# Side-chain replacements in a minibinder for adenylosuccinate lyase

The target is adenylosuccinate lyase from Sphingobacterium.

Target sequence: MPDKDNIELEKQIKRFLDVLKRNKQEYLSPIHSGKIDSRALFNLCFDYYDSNLPLHASWLLEKYVKAEPHQLQLLHADIITKLNDVRIEGSQRIFGNILICILDKRSNIVLNSDQEEIIIETIFNWMITPDKAVAVVANCFEILYYLSNKHSWVKEELAAQIEYFLKEGPPSIQSRGKKILSRIRKNI

Starting binder sequence: VRELKREAERLYERIERLYEARGIFEGLRVLERMYRKAMRSDSERDIEVLIDRMRVKERRVAQ

A model of the two together, with the target as the first chain:
Amino acid sequence: MPDKDNIELEKQIKRFLDVLKRNKQEYLSPIHSGKIDSRALFNLCFDYYDSNLPLHASWLLEKYVKAEPHQLQLLHADIITKLNDVRIEGSQRIFGNILICILDKRSNIVLNSDQEEIIIETIFNWMITPDKAVAVVANCFEILYYLSNKHSWVKEELAAQIEYFLKEGPPSIQSRGKKILSRIRKNI
Amino acid sequence: VRELKREAERLYERIERLYEARGIFEGLRVLERMYRKAMRSDSERDIEVLIDRMRVKERRVAQ
Repeated sequence: MPDKDNIELEKQIKRFLDVLKRNKQEYLSPIHSGKIDSRALFNLCFDYYDSNLPLHASWLLEKYVKAEPHQLQLLHADIITKLNDVRIEGSQRIFGNILICILDKRSNIVLNSDQEEIIIETIFNWMITPDKAVAVVANCFEILYYLSNKHSWVKEELAAQIEYFLKEGPPSIQSRGKKILSRIRKNI
Repeated sequence: VRELKREAERLYERIERLYEARGIFEGLRVLERMYRKAMRSDSERDIEVLIDRMRVKERRVAQ
């Protein structure tokens, strides 16, 4: 149920995103000043009432959590819980980038098995969607490869999906797939 | 569309049996998701993609 406070936050985010489109240097200013709550920004990524707001909020969220590792720590669990509700393909690319940051060992984020299961299920679902954008598929390869060392069935399933893309995918996906497949074969 | 779906159904059931015979139940989850998603579609392209993906899985599990 939409909240009146969420509607006002939407207006603030829209004005902020309009400023960002005009001046790239100012896009972090509201975050640094504390005018935009990271939780509110995260919630706007899923507010499908406005056709463009979720995508633009996702873009800003990625920049924010990459610049502020503490915020990645605070938000990672909720990001994973809502992962299956990322409906916009551009946002899937962006949340894929965020997941790669979460999975990077330098993040110091330790995931439980339920969280890993959500990621595995959602990322396979994105990857098996016909005609998925190259950038999303490339992120799917990377994410599933990170998880394949703990989940042997993921390793085999990823290899099978990559083999399909080597036959039917664009050249950039084929090139990425070959690299990942080589890593999988080396580590068997 | 109907003929492609019949081919996909036969292939799906064959792969499912291979996985079950080898005790590989976790891999069935992605197979089942691909199948259900494509079989709800009226697009021949979606069903052809499903069949192509399943043929790769069949070849790999047979090895």

All structures and changes in binding described here are computed predictions, not laboratory measurements.

## Step 1: Arg53

With histidine in place of Arg53, the binder is predicted to bind far worse. The arginine, on helix 3, hydrogen-bonds to target Gln161 and rests against Tyr164. Histidine probably lacks the reach to do both, and the variant cannot be placed reliably on the target.

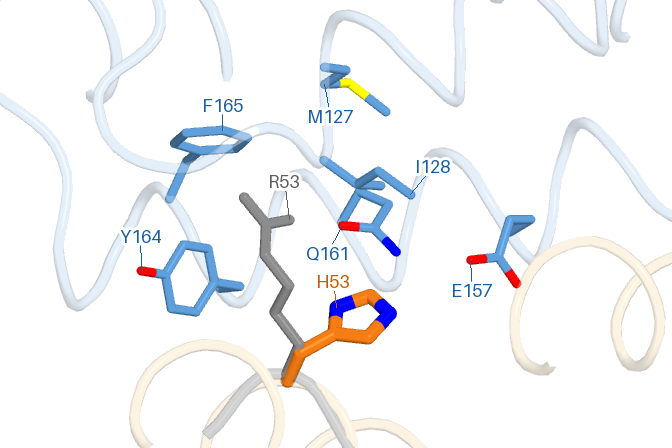
Histidine (orange) in place of binder Arg53 (gray), overlaid on the earlier pose, with target residues including Gln161 and Tyr164 in blue. Here and below, any dashes link polar atoms that lie close in one sampled model; some don't hold up in repeat predictions, and the text doesn't count them.

## Step 2: Arg33 and Arg53

Tyrosine in place of Arg33, together with valine in place of Arg53, makes predicted binding far worse. Binder Arg33, on helix 2, forms a salt bridge with target Glu121 and a hydrogen bond to Asn125. Both contacting helices thus lose an arginine, no dependable complex emerges, and the two effects cannot be separated.

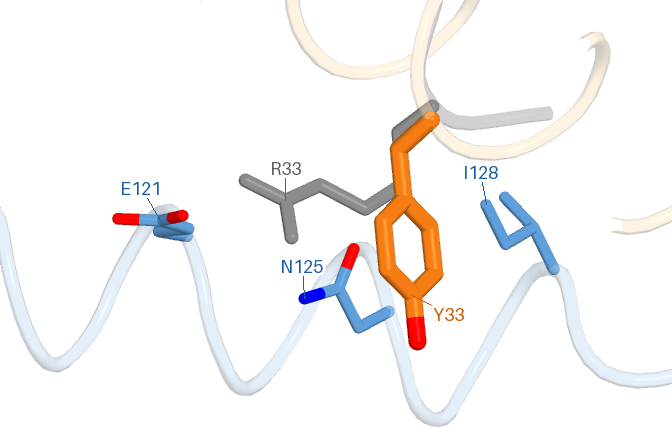
Tyrosine in place of binder Arg33, superimposed on the earlier pose beside target Glu121, Asn125 and Ile128.

## Step 3: Arg45

Asparagine in place of Arg45 leaves predicted binding essentially unchanged. A salt bridge from helix 3 to Asp131, in a target loop, dwindles to a glancing contact, so that pair seems to contribute little. The starting sequence remains the best design so far.

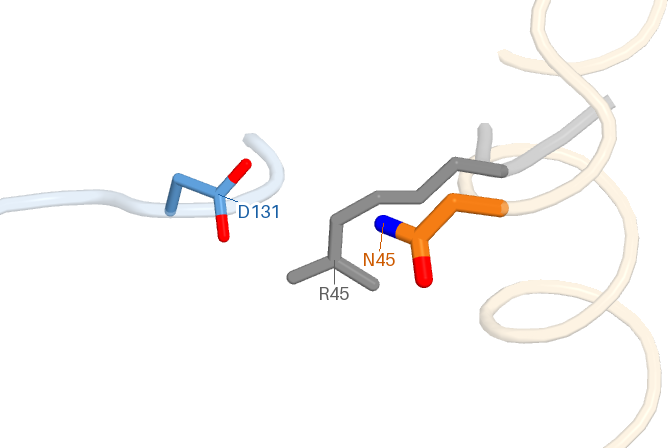
Asparagine in place of binder Arg45, next to target Asp131.

## Step 4: Gly27

A design with arginine in place of Gly27 is predicted to bind better. The glycine, on helix 2, hardly reaches target Trp153 and Glu157. Arginine lies against both, as well as Glu156, and forms a salt bridge with Glu157, plausibly filling a gap while matching an acidic surface.

Elsewhere, binder Lys37 gains contacts with target Asn125 and Ile128, while binder Arg29 and Arg33 let go of target Glu117 and Asn125, respectively. Arg27 is carried forward.

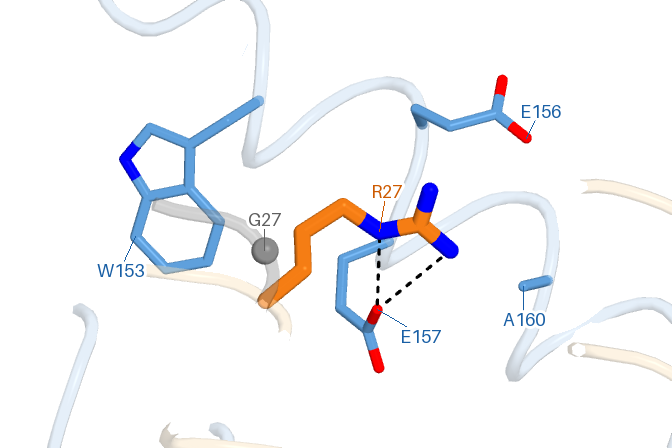
Arginine in place of binder Gly27, with target Trp153, Glu156 and Glu157.

## Step 5: Lys37 and Arg59

Arginine in place of Lys37 and lysine in place of Arg59 give far worse predicted binding than the best design so far. Binder position 37 still meets target Ile128 and Thr129 but loses its hydrogen bond to Asn125. Position 59 gives up its salt bridge to target Glu163. Both replacements preserve charge, which suggests that length and hydrogen-bonding geometry matter.

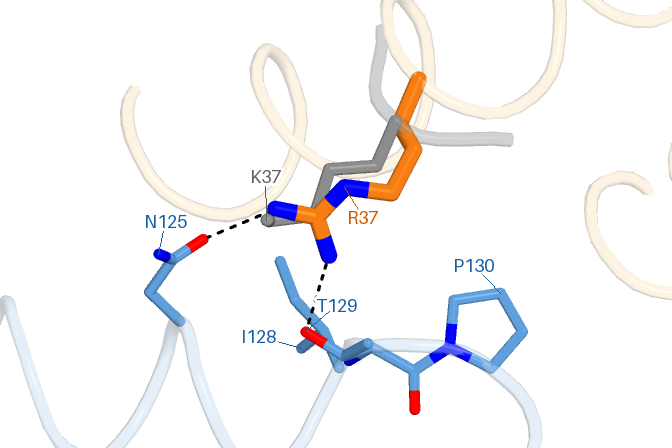
Arginine in place of binder Lys37, among target Asn125, Ile128 and Thr129.

## Step 6: Val49

Predicted binding is worse with glutamate in place of Val49. The valine, on helix 3, leans on target Tyr164. Glutamate keeps that contact and adds a hydrogen bond to the tyrosine, but brings negative charge close to target Asp131. Repulsion may outweigh the new bond.

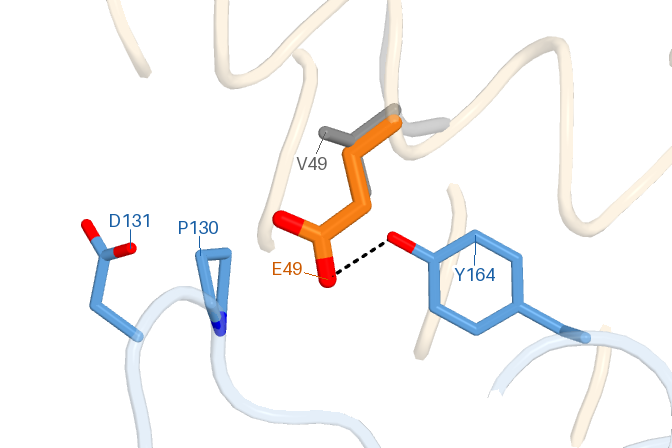
Glutamate in place of binder Val49, near target Pro130, Asp131 and Tyr164.

## Step 7: Arg27

With alanine in place of Arg27, the design is predicted to bind far worse. The methyl group only grazes target Trp153 and Glu157, much as glycine does, and the salt bridge disappears. This argues that arginine helps through its long, charged side chain, and not merely by being a better helix former than glycine.

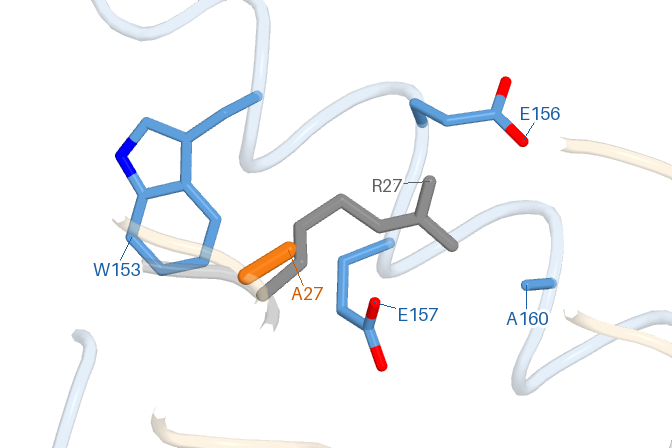
Alanine in place of binder Arg27, facing target Trp153, Glu156 and Glu157.

## Step 8: Arg60

Isoleucine in place of Arg60 causes a large drop in predicted binding. Near the end of helix 3, the arginine pairs with target Glu156 and Glu163 while lying across Ala159 and Ala160. A short hydrocarbon can make neither salt bridge, and the variant's position on the target becomes uncertain.

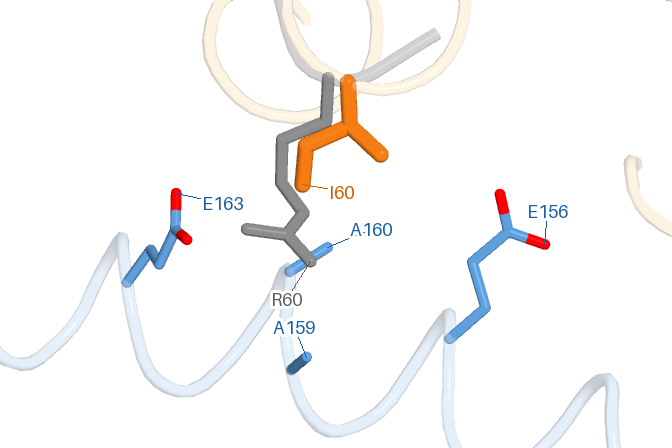
Isoleucine in place of binder Arg60, with target Glu156, Ala159, Ala160 and Glu163.

## Step 9: Val49

The variant with tyrosine in place of Val49 is predicted to bind far worse. Where valine fits against target Tyr164, a second aromatic ring may be too bulky, although the modelled complex is too uncertain to show the cause.

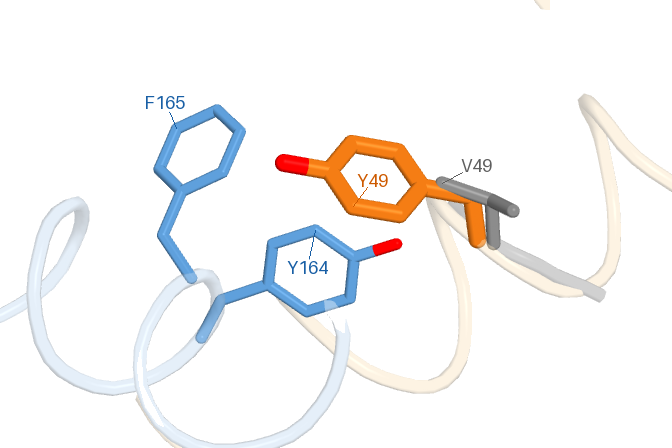
Tyrosine in place of binder Val49, laid onto the earlier pose by target Tyr164 and Phe165.

## Step 10: Arg60

Tyrosine in place of Arg60 leaves predicted binding far worse. Tyrosine offers more reach than isoleucine and can donate a hydrogen bond, but it has no positive charge for target Glu156 and Glu163. That may be why no convincing bound arrangement appears.

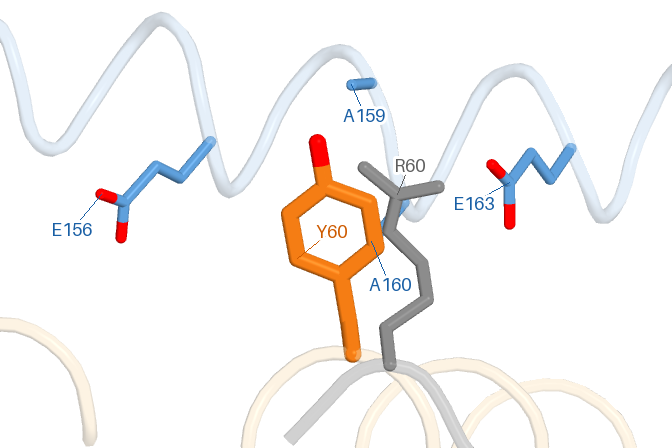
Tyrosine in place of binder Arg60, shown with target Glu156, Ala160 and Glu163.

## Step 11: Arg59

On its own, lysine in place of Arg59 worsens predicted binding. Arginine pairs with target Glu163, whereas the slightly shorter lysine finds no lasting partner. The loss is smaller than in step 5, suggesting that arginine at binder position 37 adds a cost there.

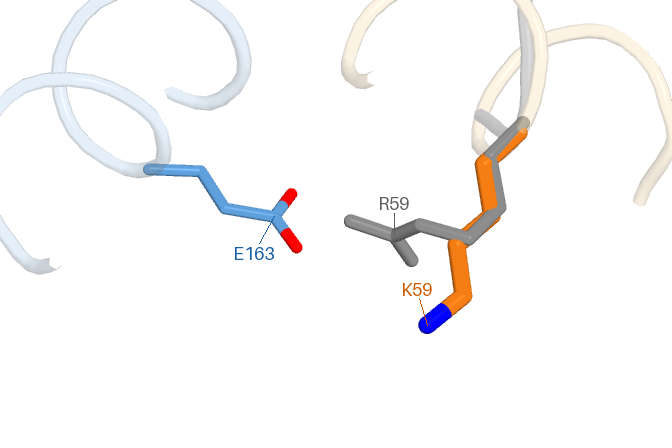
Lysine in place of binder Arg59, opposite target Glu163.

## Step 12: Val30 and Val49

Combining alanine in place of Val30 with methionine in place of Val49 yields a design predicted to bind far worse. Binder Val30 nestles against target Phe124, Trp153 and Glu157, and binder Val49 against target Tyr164. Alanine could leave a cavity and methionine could crowd its site, but without a trustworthy structure or separate tests, neither can be singled out.

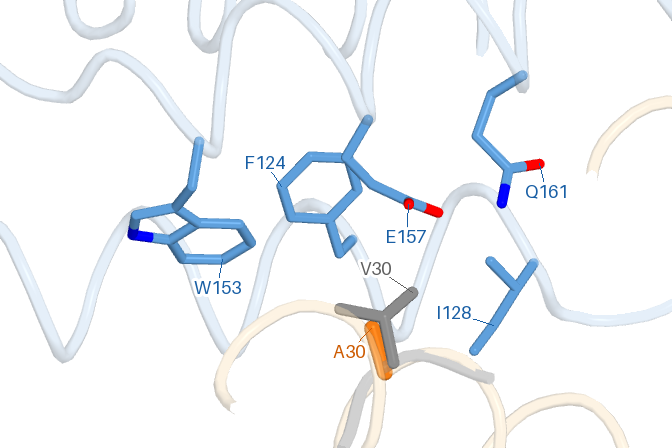
Alanine in place of binder Val30, set on the earlier pose near target Phe124, Trp153 and Glu157.

## Step 13: Glu26 and Arg53

With leucine in place of Glu26 and valine in place of Arg53, predicted binding falls steeply. Binder Glu26 touches target Trp153, while binder Arg53 engages target Gln161, Tyr164 and Phe165. As in steps 1 and 2, the variant has no well-defined placement, which makes the shared loss of Arg53 the likelier cause.

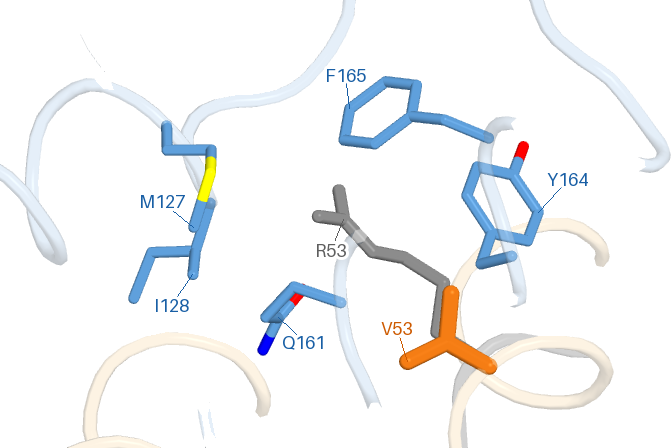
Valine in place of binder Arg53, overlaid on the earlier pose with target Gln161, Tyr164 and Phe165.

## Step 14: Glu26 and Lys37

A binder carrying isoleucine in place of Glu26 and arginine in place of Lys37 is predicted to bind far worse. Isoleucine loses the contact with target Trp153. Arginine still reaches target Ile128 and Thr129, and bonds to the backbone of Asn125. Binder Arg27 also parts from target Glu157, and binder Val30 from target Trp153, so the pair may unseat this end of helix 2.

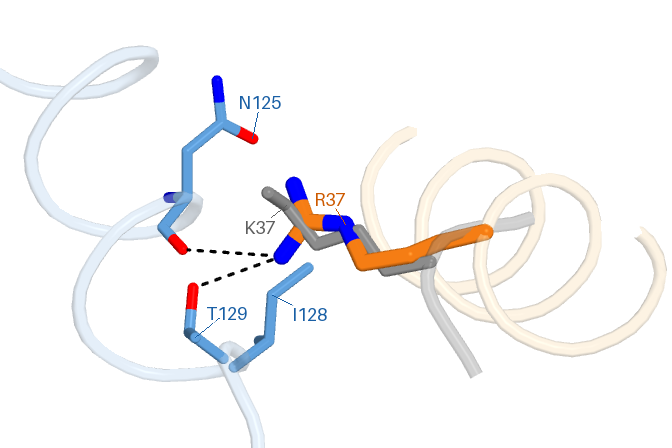
Arginine in place of binder Lys37, beside target Asn125, Ile128 and Thr129.

## Step 15: Val56

Isoleucine in place of Val56 improves predicted binding. The valine, on helix 3, sits against target Ala160, Glu163 and Tyr164, and isoleucine retains the last two. Its extra carbon may fit more snugly, but the contacts alone do not explain the gain. Ile56 joins Arg27 in the best design so far.

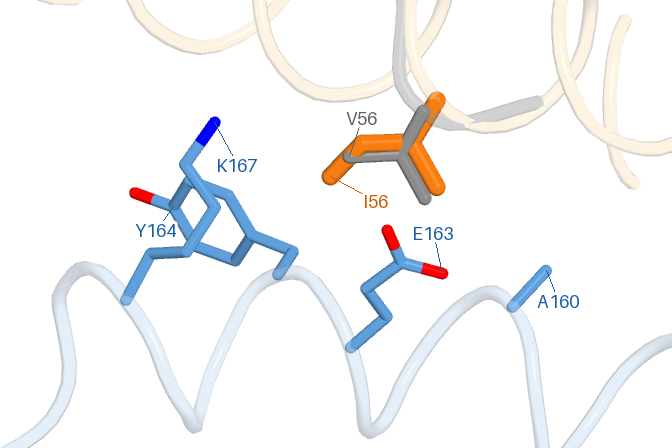
Isoleucine in place of binder Val56, with target Ala160, Glu163 and Tyr164.

## Step 16: Glu26 and Arg33

With lysine in place of Glu26 and leucine in place of Arg33, the design is predicted to bind better. Lysine preserves the contact with target Trp153 and, with the charge reversed, adds a salt bridge to Glu117. Leucine trades a salt bridge with target Glu121 for packing against Asn125, while binder Arg29 settles against that glutamate. Either replacement could account for the gain, and both are kept.

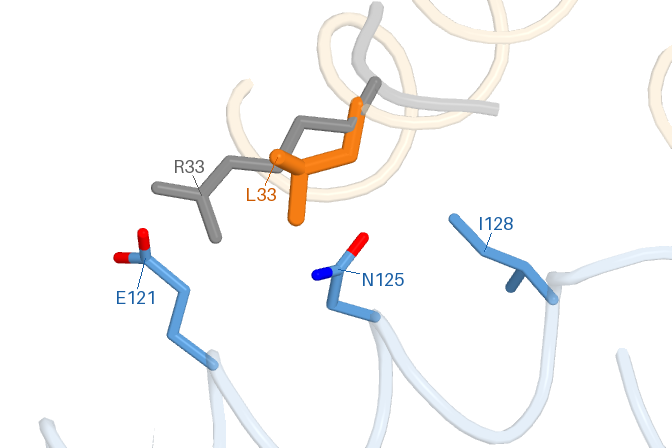
Leucine in place of binder Arg33, near target Glu121, Asn125 and Ile128.

## Step 17: Leu33 and Arg60

Methionine in place of Leu33, alongside histidine in place of Arg60, makes predicted binding far worse. Methionine keeps the contact with target Asn125 and adds Glu121. Histidine touches target Ala160 and hydrogen-bonds to Glu163, but both of the arginine's salt bridges are gone. Their loss is the more plausible cause, though methionine is not tested alone.

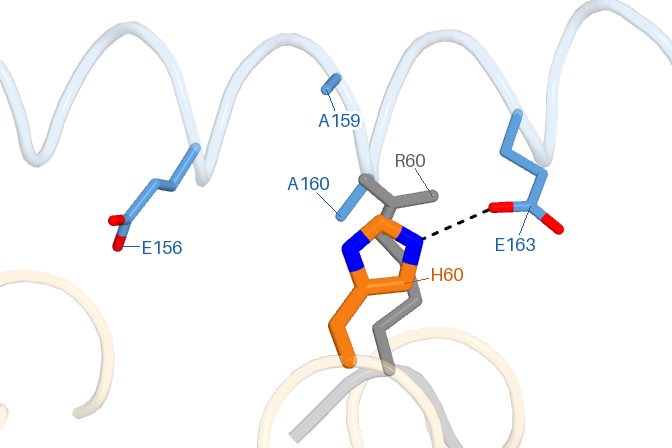
Histidine in place of binder Arg60, facing target Glu156, Ala160 and Glu163.

## Step 18: Arg60

With serine in place of Arg60, the binder is predicted to bind far worse. Serine just brushes target Ala160 and reaches neither flanking glutamate, and binder Arg59 loses target Glu163 as well. Binder Arg27 picks up a salt bridge to target Glu156, apparently too little to compensate.

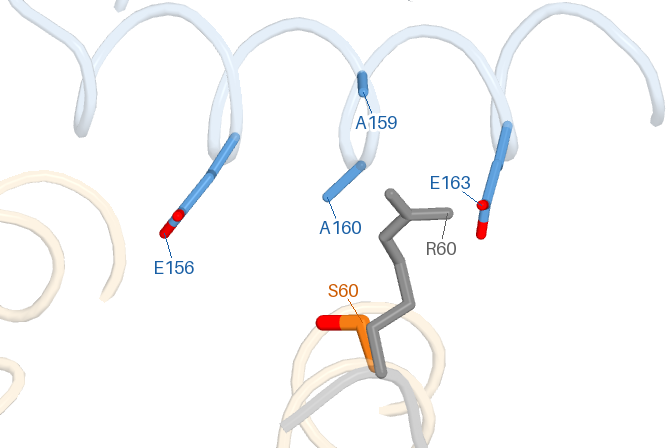
Serine in place of binder Arg60, beside target Glu156, Ala159, Ala160 and Glu163.

## The resulting design

The best design overall comes from step 16 and is predicted to bind far better than the start, with a confidently modelled interface. It carries four replacements: Lys26, Arg27, Leu33 and Ile56.

Final binder sequence: VRELKREAERLYERIERLYEARGIFKRLRVLELMYRKAMRSDSERDIEVLIDRMRIKERRVAQ

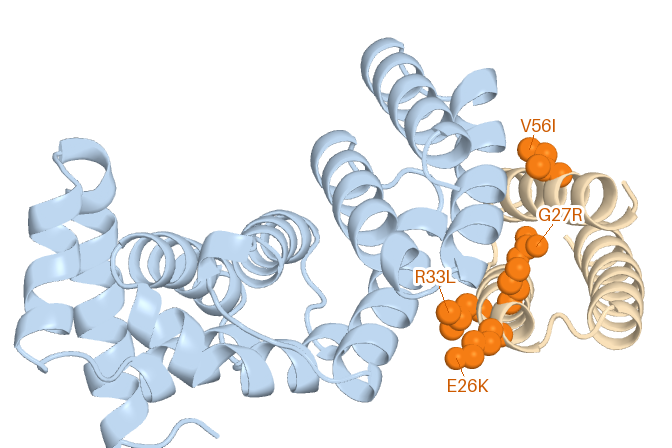
The whole final complex, with the target pale blue, the binder pale orange and the side chains that differ from the start as orange spheres.

## What this target wants from a binder

The predictions favor long, positively charged side chains that lie across the target's surface and end at an acidic or polar partner. Binder Arg27 pairs with target Glu157, and binder Arg60 with target Glu156 and Glu163. Binder Arg53 bonds to target Gln161 and the Met127 backbone while covering Ile128, Tyr164 and Phe165. Charge alone seems insufficient, since arginine is preferred at binder position 59 and, on evidence from paired replacements, lysine at 37. The salt bridge from binder Arg45 appears dispensable.

Between these, the predictions favor compact aliphatic residues: valine at 30 against target Phe124 and Trp153, and valine at 49 and isoleucine at 56 around target Tyr164. Binder Lys26 and Leu33 are favored as a pair. The changes to avoid are removing the arginines at 27, 53 or 60, and putting an acid or a bulky ring at 49.